Mutants of a minibinder against a PIN domain-containing protein

The target is a PIN domain-containing protein from Bacteroidota.

Target sequence: MKIDFIADTNFLIYVHEGNELIAPFLEYNFGISFISEVELLGFKNISKSQESKLKELIKDCFLIEWNSKIKEKTIDLRKRYSIKLPDAIIAATSLVYGLPLVTADKGFSKIEELDLILFEI

Starting binder sequence: HKSLYRLFFELLAAGVKKATIVPPPDDPNGIDVRAVARSPDVDGARIRAIGEQLIEQAGVRRVTILGPDEQ

Predicted complex (target, then binder):
């Protein structure tokens, strides 16, 4: 089975909220970083209903764990760009896997190496 | 539109580094696409052909192709 793209944390939130522009991407196989799982499920005051729905969505993704290649790329990106640690890990995951990143976050545009599909919502 | 998202992946394969999906300010039900080329050496004809498919087959109103330093 082939992963078609990497999604960031906010992409999954828009899917969870039923965003029609994003929904057709669910027909593709996509990966998420472990850090996106942490951000989604570690949200303060998450309801049991929200948590259950997000867990189902995460089950349908390819979850990509931390490894040394992603670590080295994350360090490199953090040296060269002003980006928050979770975003650097997500971008590093995209680059290590050689897959485009699908996001609504314009902040990823500063990272020259990324292939982006960007939604302006 | 399954055609819409397949064509975005084709843009990236053709040398687009960023494909941005924007609702037009004067038509909130429409879709504009901005495609930023990775380098000045990309195959512009292929990118334009994919852009025409976006308009003809995927309901995109307008496709703008931008050089690597544009937004």
């Amino acid at each position: 089975m082939k992963i078609d793209f990497i999604a960031d944390t906010n992409f999954l939130i828009y899917v969870h909220e039923g965003n029609e522009l994003i929904a057709p991407f669910l027909e593709y196989n996509f990966g998420i970083s472990f850090i996106s799982e942490v951000e989604l499920l570690g949200f303060k005051n998450i309801s049991k209903s929200q948590e259950s729905k997000l867990k189902e969505l995460i089950k349908d993704c390819f979850l990509i764990e931390w490894n040394s290649k992603i670590k080295e790329k994350t360090i490199d990106l953090r040296k060269r760009y002003s980006i928050k640690l979770p975003d650097a890990i997500i971008a590093a995951t995209s680059l290590v896997y050689g897959l485009p990143l699908v996001t609504a976050d314009k902040g990823f545009s500063k990272i020259e190496e990324l292939d982006l599909i960007l939604f302006e919502i | 539109h399954k055609s819409l998202y397949r064509l975005f992946f084709e843009l990236l394969a053709a040398g687009v580094k960023k494909a941005t999906i924007v609702p037009p300010p004067d038509d909130p039900n429409g879709i504009d696409v901005r495609a930023v080329a990775r380098s000045p050496d990309v195959d512009g004809a292929r990118i334009r052909a994919i852009g025409e498919q976006l308009i003809e087959q995927a309901g995109v109103r307008r496709v703008t192709i931008l050089g690597p330093d544009e937004q």

All structures and outcomes below are computed from a structural model, so they are plausible but have not been checked by experiment.

1. Problem: The starting binder is the first template, the design against which a mutant is judged. Its A19, in the first strand, forms backbone hydrogen bonds with target L116 and L118. What does A19W do? Solution: The mutant ranks far lower and has no reliable modelled position on the target. Tryptophan is probably too large to fit where the two strands pair.

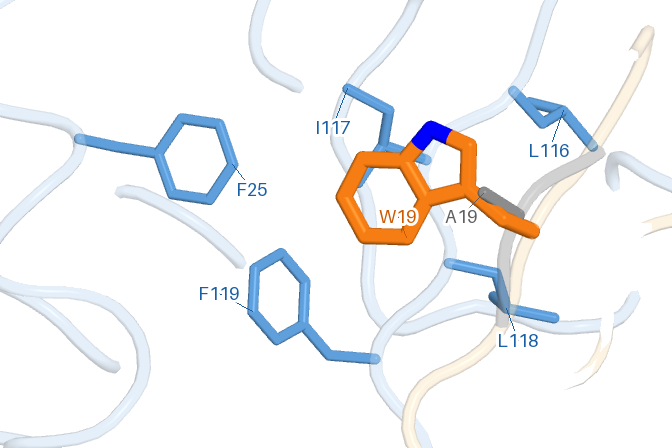
A19W overlaid on the template's pose near target F25 and L116 to F119, with the old side chain gray, the new one orange and target residues blue. These views use one predicted model apiece and draw its polar contacts as dashes; some don't hold up in repeat predictions, and the text doesn't count them.

2. Problem: A19Y puts tyrosine at the same binder position, opposite target L116 and L118. How does it compare with alanine? Solution: Predicted binding is greatly reduced, and no convincing complex forms. Even a single aromatic ring seems to need more room than this site offers.

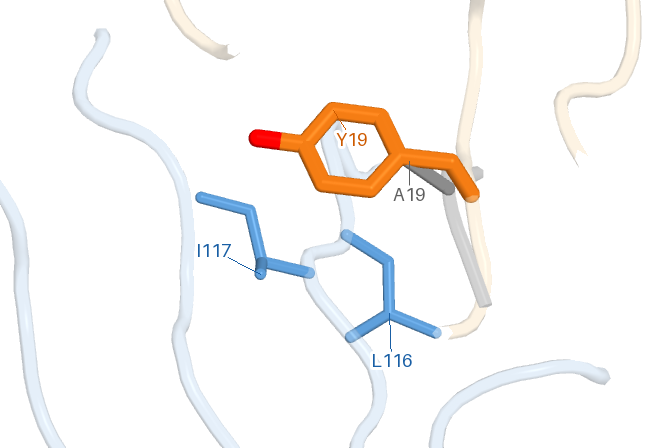
A19Y beside target L116 and I117.

3. Problem: Binder V22, at the end of the first strand, rests against target E120. What follows from V22S? Solution: This mutant ranks far higher and becomes the template. Serine only grazes E120, while binder I31 gains contact with target L21. A small polar group may suit the neighboring carboxylate better than a hydrophobic one, though the contacts hardly explain so large a gain.

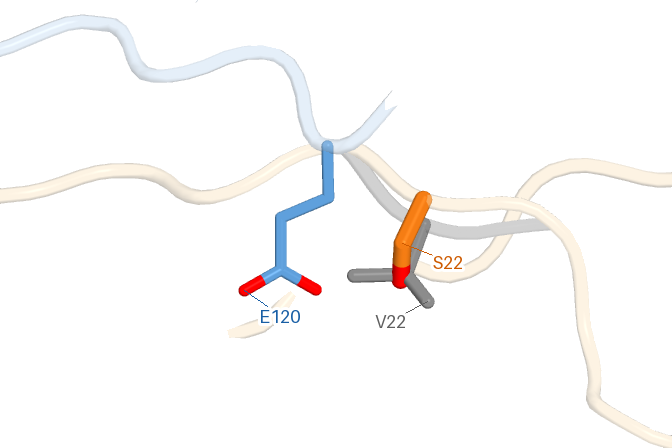
V22S next to target E120.

4. Problem: Binder K2, in the opening loop, lies against target E27 and hydrogen bonds through its backbone to target Y28. How does K2N fare? Solution: It is predicted to bind worse. Asparagine merely brushes target P24, E27 and Y28, although binder I21 gains contact with target L21. Lysine's length and positive charge probably make it a better partner for the acidic E27.

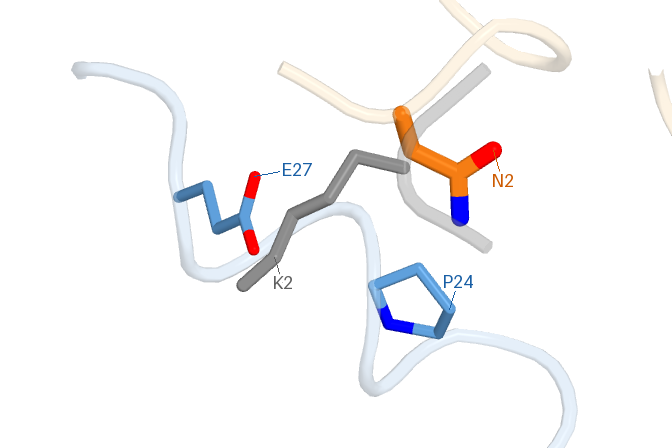
K2N with target P24 and E27.

5. Problem: In the binder's first helix, the backbone of R6 hydrogen bonds to target Y28. What is the effect of R6Y? Solution: The mutant ranks much lower. The new tyrosine scarcely meets Y28, which bonds to binder S3 instead. Binder K2 loses target E27, and binder F9 loses target F25 and Y28, suggesting that the ring shifts how the helix sits.

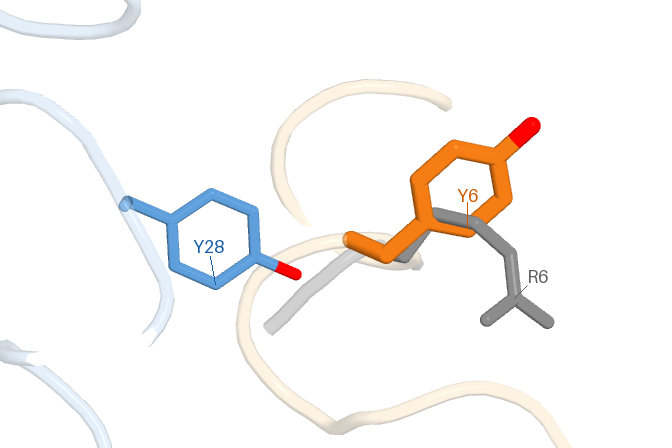
R6Y near target Y28.

6. Problem: Binder I21 pairs its backbone with target L118 and E120 and packs against target F119. What happens with I21R? Solution: Predicted binding falls sharply, and the binder can no longer be placed with confidence. The likely cause is a long, charged side chain entering a hydrophobic patch, where it would shed water with little in return.

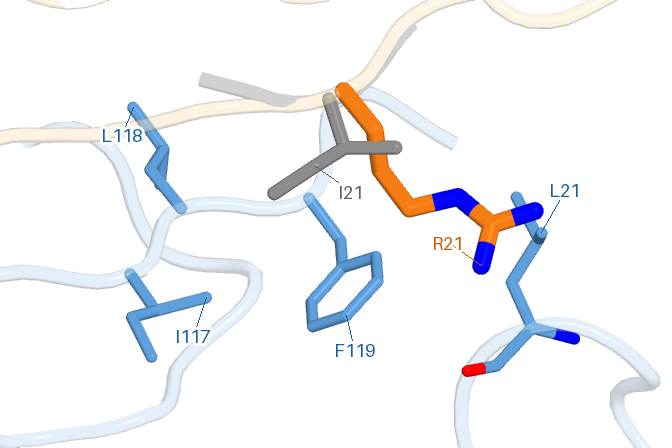
I21R overlaid on the template's pose among target L21, I117, L118 and F119.

7. Problem: From a binder loop, R38 forms a salt bridge with target D115 and hydrogen bonds to the backbone of target E112 and L114. Where does R38G rank? Solution: It ranks far below the template. Glycine makes no lasting contact. Binder K17 now engages target E113 and D115, and binder Y5 reaches target F119, but these apparently cannot replace arginine's hold on the acidic loop.

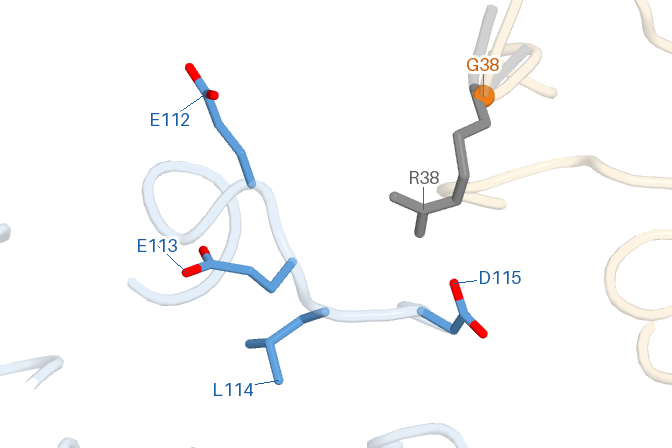
R38G beside target E112, E113, L114 and D115.

8. Problem: R34, in the binder's second strand, makes a salt bridge with target E120. What does R34V do? Solution: The mutant is predicted to bind much worse. Valine has no persistent contact with the target. It generally suits strands well, so the lost charge pair is the likelier explanation.

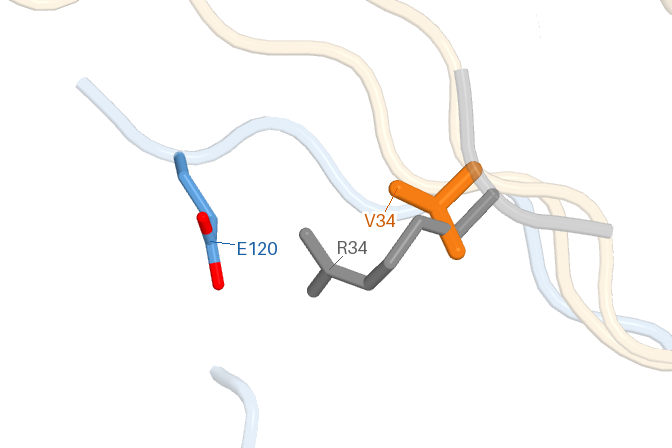
R34V with target E120.

9. Problem: Binder K17, early in the first strand, pairs backbone to backbone with target L116. How does K17V compare? Solution: Predicted binding is greatly reduced, with no dependable placement of the binder. The backbone bond alone does not explain this, since valine could also make it. Lysine's charge may matter beside the target's acidic loop.

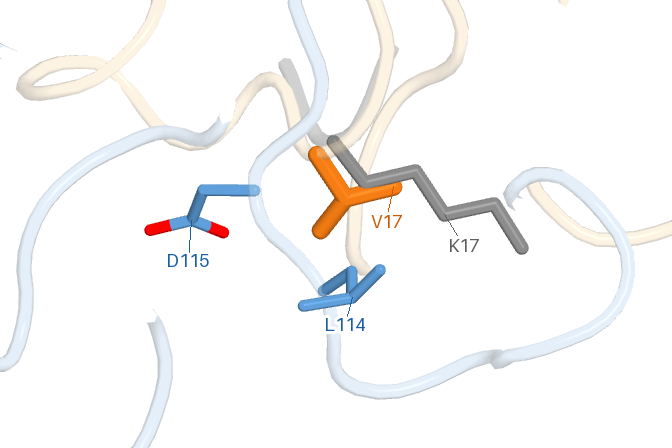
K17V near target L114 and D115.

10. Problem: R38N places a neutral amide where the binder's arginine bonds to target E112, L114 and D115. What is the result? Solution: The mutant ranks far lower, and its modelled complex is unreliable. Asparagine can donate hydrogen bonds, but it is short and uncharged. Together with R38G, this suggests that the position needs arginine's reach, its charge or both.

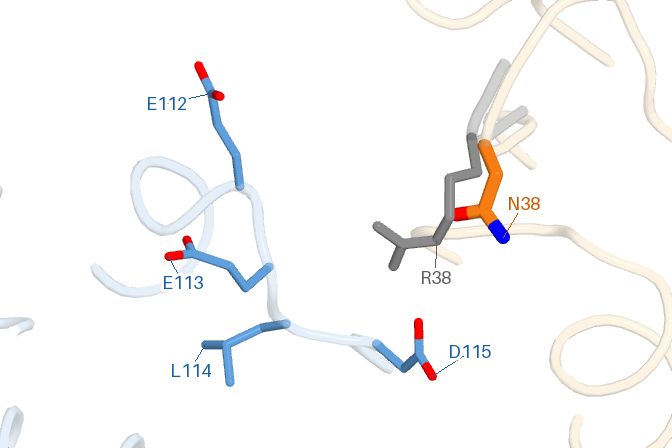
R38N beside target E112 to D115.

11. Problem: A19V puts a branched aliphatic side chain on the binder residue paired with target L116 and L118. How does it fare? Solution: Predicted binding is improved, and A19V joins V22S in the template. The backbone bonds stay the same. Valine favors strand geometry and may steady the pairing, while being compact enough for a space that seems to exclude tryptophan and tyrosine.

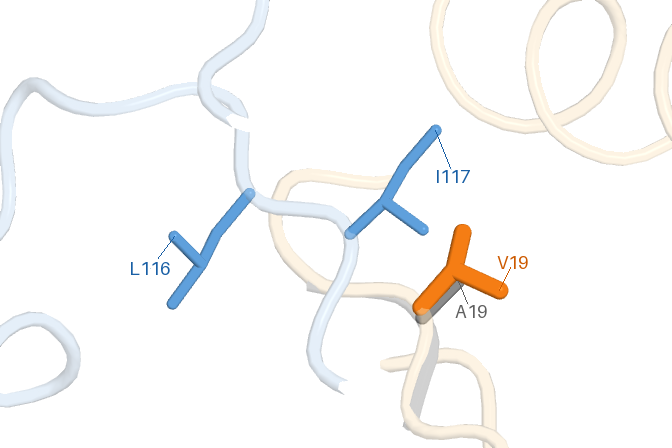
A19V with target L116 and I117.

12. Problem: Binder K18, in the first strand, lies against target L116. What follows from K18G? Solution: This mutant is predicted to bind far worse. Glycine hardly reaches L116, binder I31 loses target L21, and binder R38 loses its bond to target L114. Removing the side chain probably both costs packing and loosens the strand.

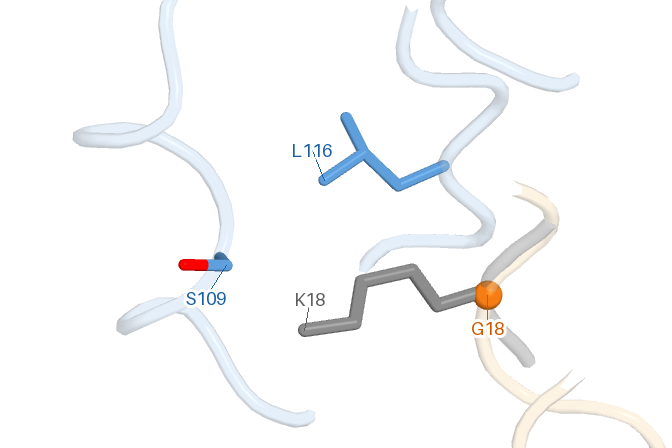
K18G near target S109 and L116.

13. Problem: Binder I21 touches target F119 and shares backbone bonds with target L118 and E120. What does the isomeric mutation I21L do? Solution: It ranks lower. Leucine keeps the same partners, so the contacts do not explain the drop. Isoleucine branches closer to the backbone, which may better suit a strand or the shape of this patch.

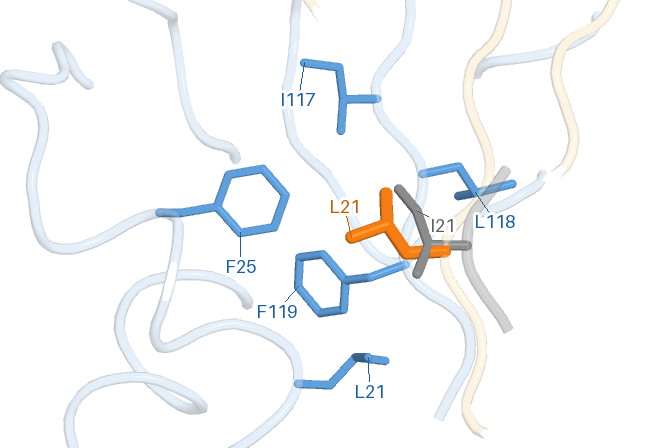
I21L among target L21, F25, I117, L118 and F119.

14. Problem: F9, in the binder's first helix, nestles among target F5, F25, Y28, P100 and I117. What is the effect of F9K? Solution: Predicted binding is essentially unchanged, and the template keeps F9. Lysine still touches target F5 and P100 and adds a hydrogen bond to the backbone of target D4, while binder R6 loses its bond to target Y28. The new polar contact may offset the losses, or the ring may simply contribute little.

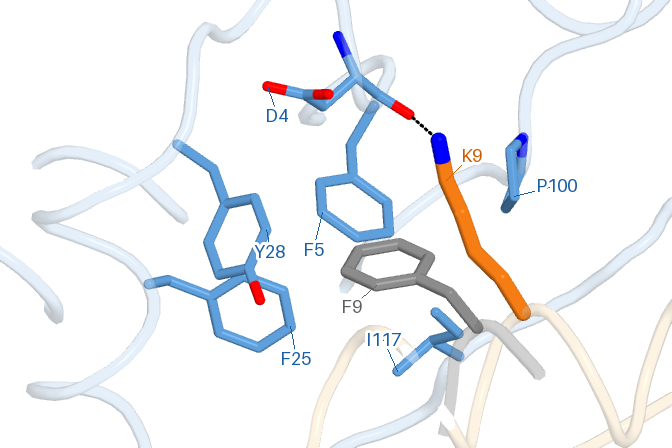
F9K with target D4, F5, F25, Y28, P100 and I117.

15. Problem: Binder T20, in the paired strand, sits against target L118 and E120. Where does T20I rank? Solution: It comes out about level with the template and is not carried forward. Isoleucine touches the same residues. The branched shape common to both side chains probably matters more than threonine's hydroxyl.

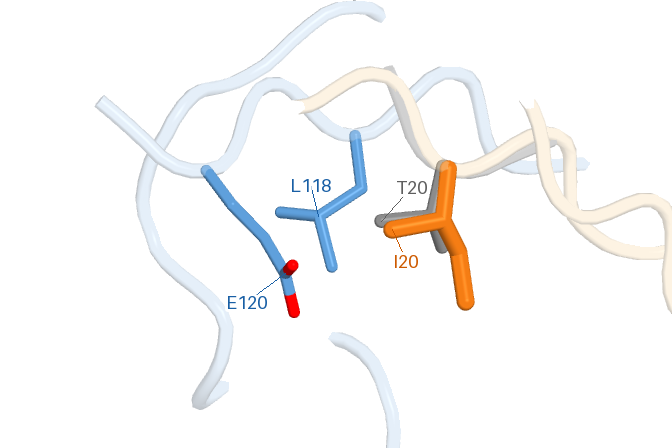
T20I beside target L118 and E120.

16. Problem: F9A removes the binder ring that meets target F5, F25, Y28, P100 and I117. What happens? Solution: The mutant is predicted to bind about as well as the template, which stays as it is. Alanine only skims target F5. Binder Y5 gives up its hydrogen bond to target L21 and gains packing with target F5, F30 and F119, so a neighbor may compensate. A residue with many contacts is not necessarily essential.

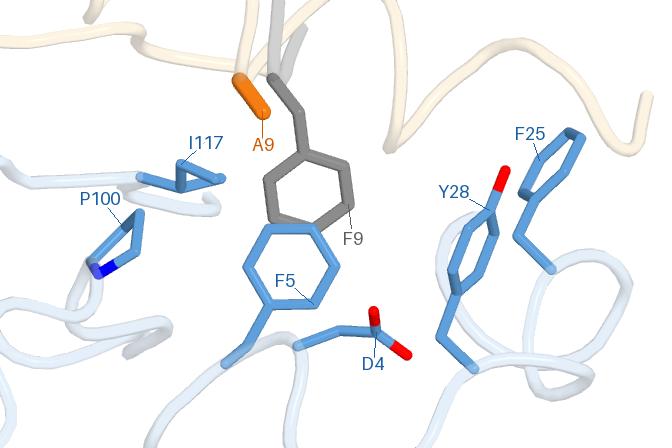
F9A with target D4, F5, F25, Y28, P100 and I117.

17. Problem: Binder L12, farther along the first helix, packs against target P100, D115 and I117. How does L12K compare? Solution: It ranks far lower. Lysine forms a salt bridge with D115 but leaves P100 and I117. Binder L4 gains target F25, while binder Y5 trades target P24, F25 and its bond to L21 for target D4 and F5. The new charge pair apparently cannot repay the lost hydrophobic packing and the rearranged helix contacts.

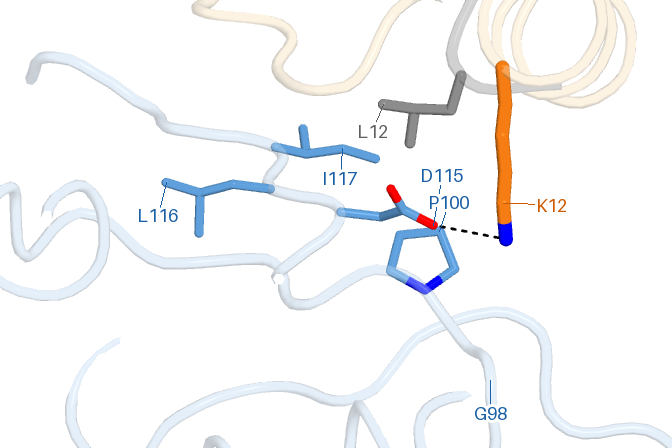
L12K near target G98, P100, D115, L116 and I117.

18. Problem: Binder Y5, near the start of the first helix, touches target L21, P24, F25 and Y28 and hydrogen bonds to the L21 backbone. What does Y5P do? Solution: The mutant is predicted to bind better, and the mutation is kept. Proline retains P24, F25 and Y28. Binder L4 gains target P24, and binder F8 gains target F25. Binder F9 exchanges target F25 and I117 for D4, and binder R6 loses its bond to target Y28. Proline is often tolerated in a helix's first turn, where it may stiffen the backbone and let its neighbors settle against the target.

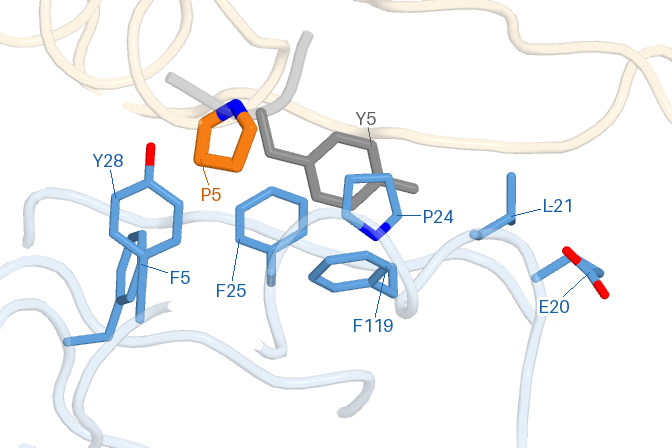
Y5P among target F5, E20, L21, P24, F25, Y28 and F119.

The best design overall carries Y5P, A19V and V22S. It ranks far higher than the starting binder, and its interface is predicted with confidence.

Final binder sequence: HKSLPRLFFELLAAGVKKVTISPPPDDPNGIDVRAVARSPDVDGARIRAIGEQLIEQAGVRRVTILGPDEQ

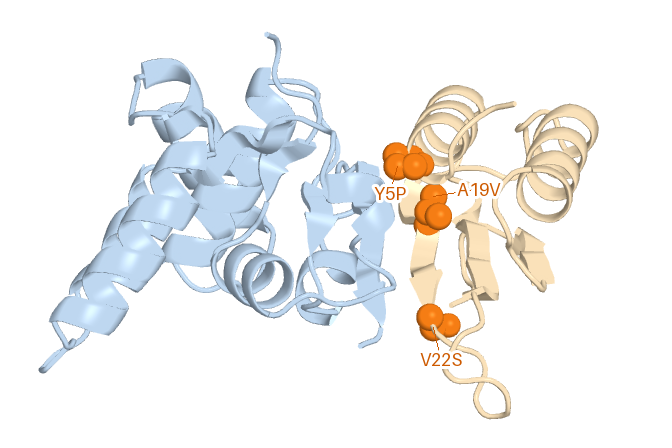
The final complex, with the target pale blue, the binder pale orange and the side chains from Y5P, A19V and V22S as orange spheres.

The predictions favor a binder whose residues 17 to 21 pair as a strand with target L116, L118 and E120. Along that binder strand, they prefer lysine at 17 and 18, valine at 19 and isoleucine at 21. Threonine and isoleucine serve about equally at 20, and serine is much preferred to valine at 22. They also favor positive charges facing the target's acids, notably binder R38 at target D115 and the adjoining loop backbone. Binder R34 is worth keeping too, although its salt bridge with target E120 is not among the final model's contacts.

On the binder's helix, the predictions favor proline at 5, against target P24, F25 and Y28, and leucine at 12, against target P100 and I117, while position 9 tolerates quite different side chains. The binder changes they argue against most strongly are large aromatics at 19, tyrosine at 6, positive charge at 12 or 21, glycine at 18, and short neutral residues in place of K17, R34 or R38.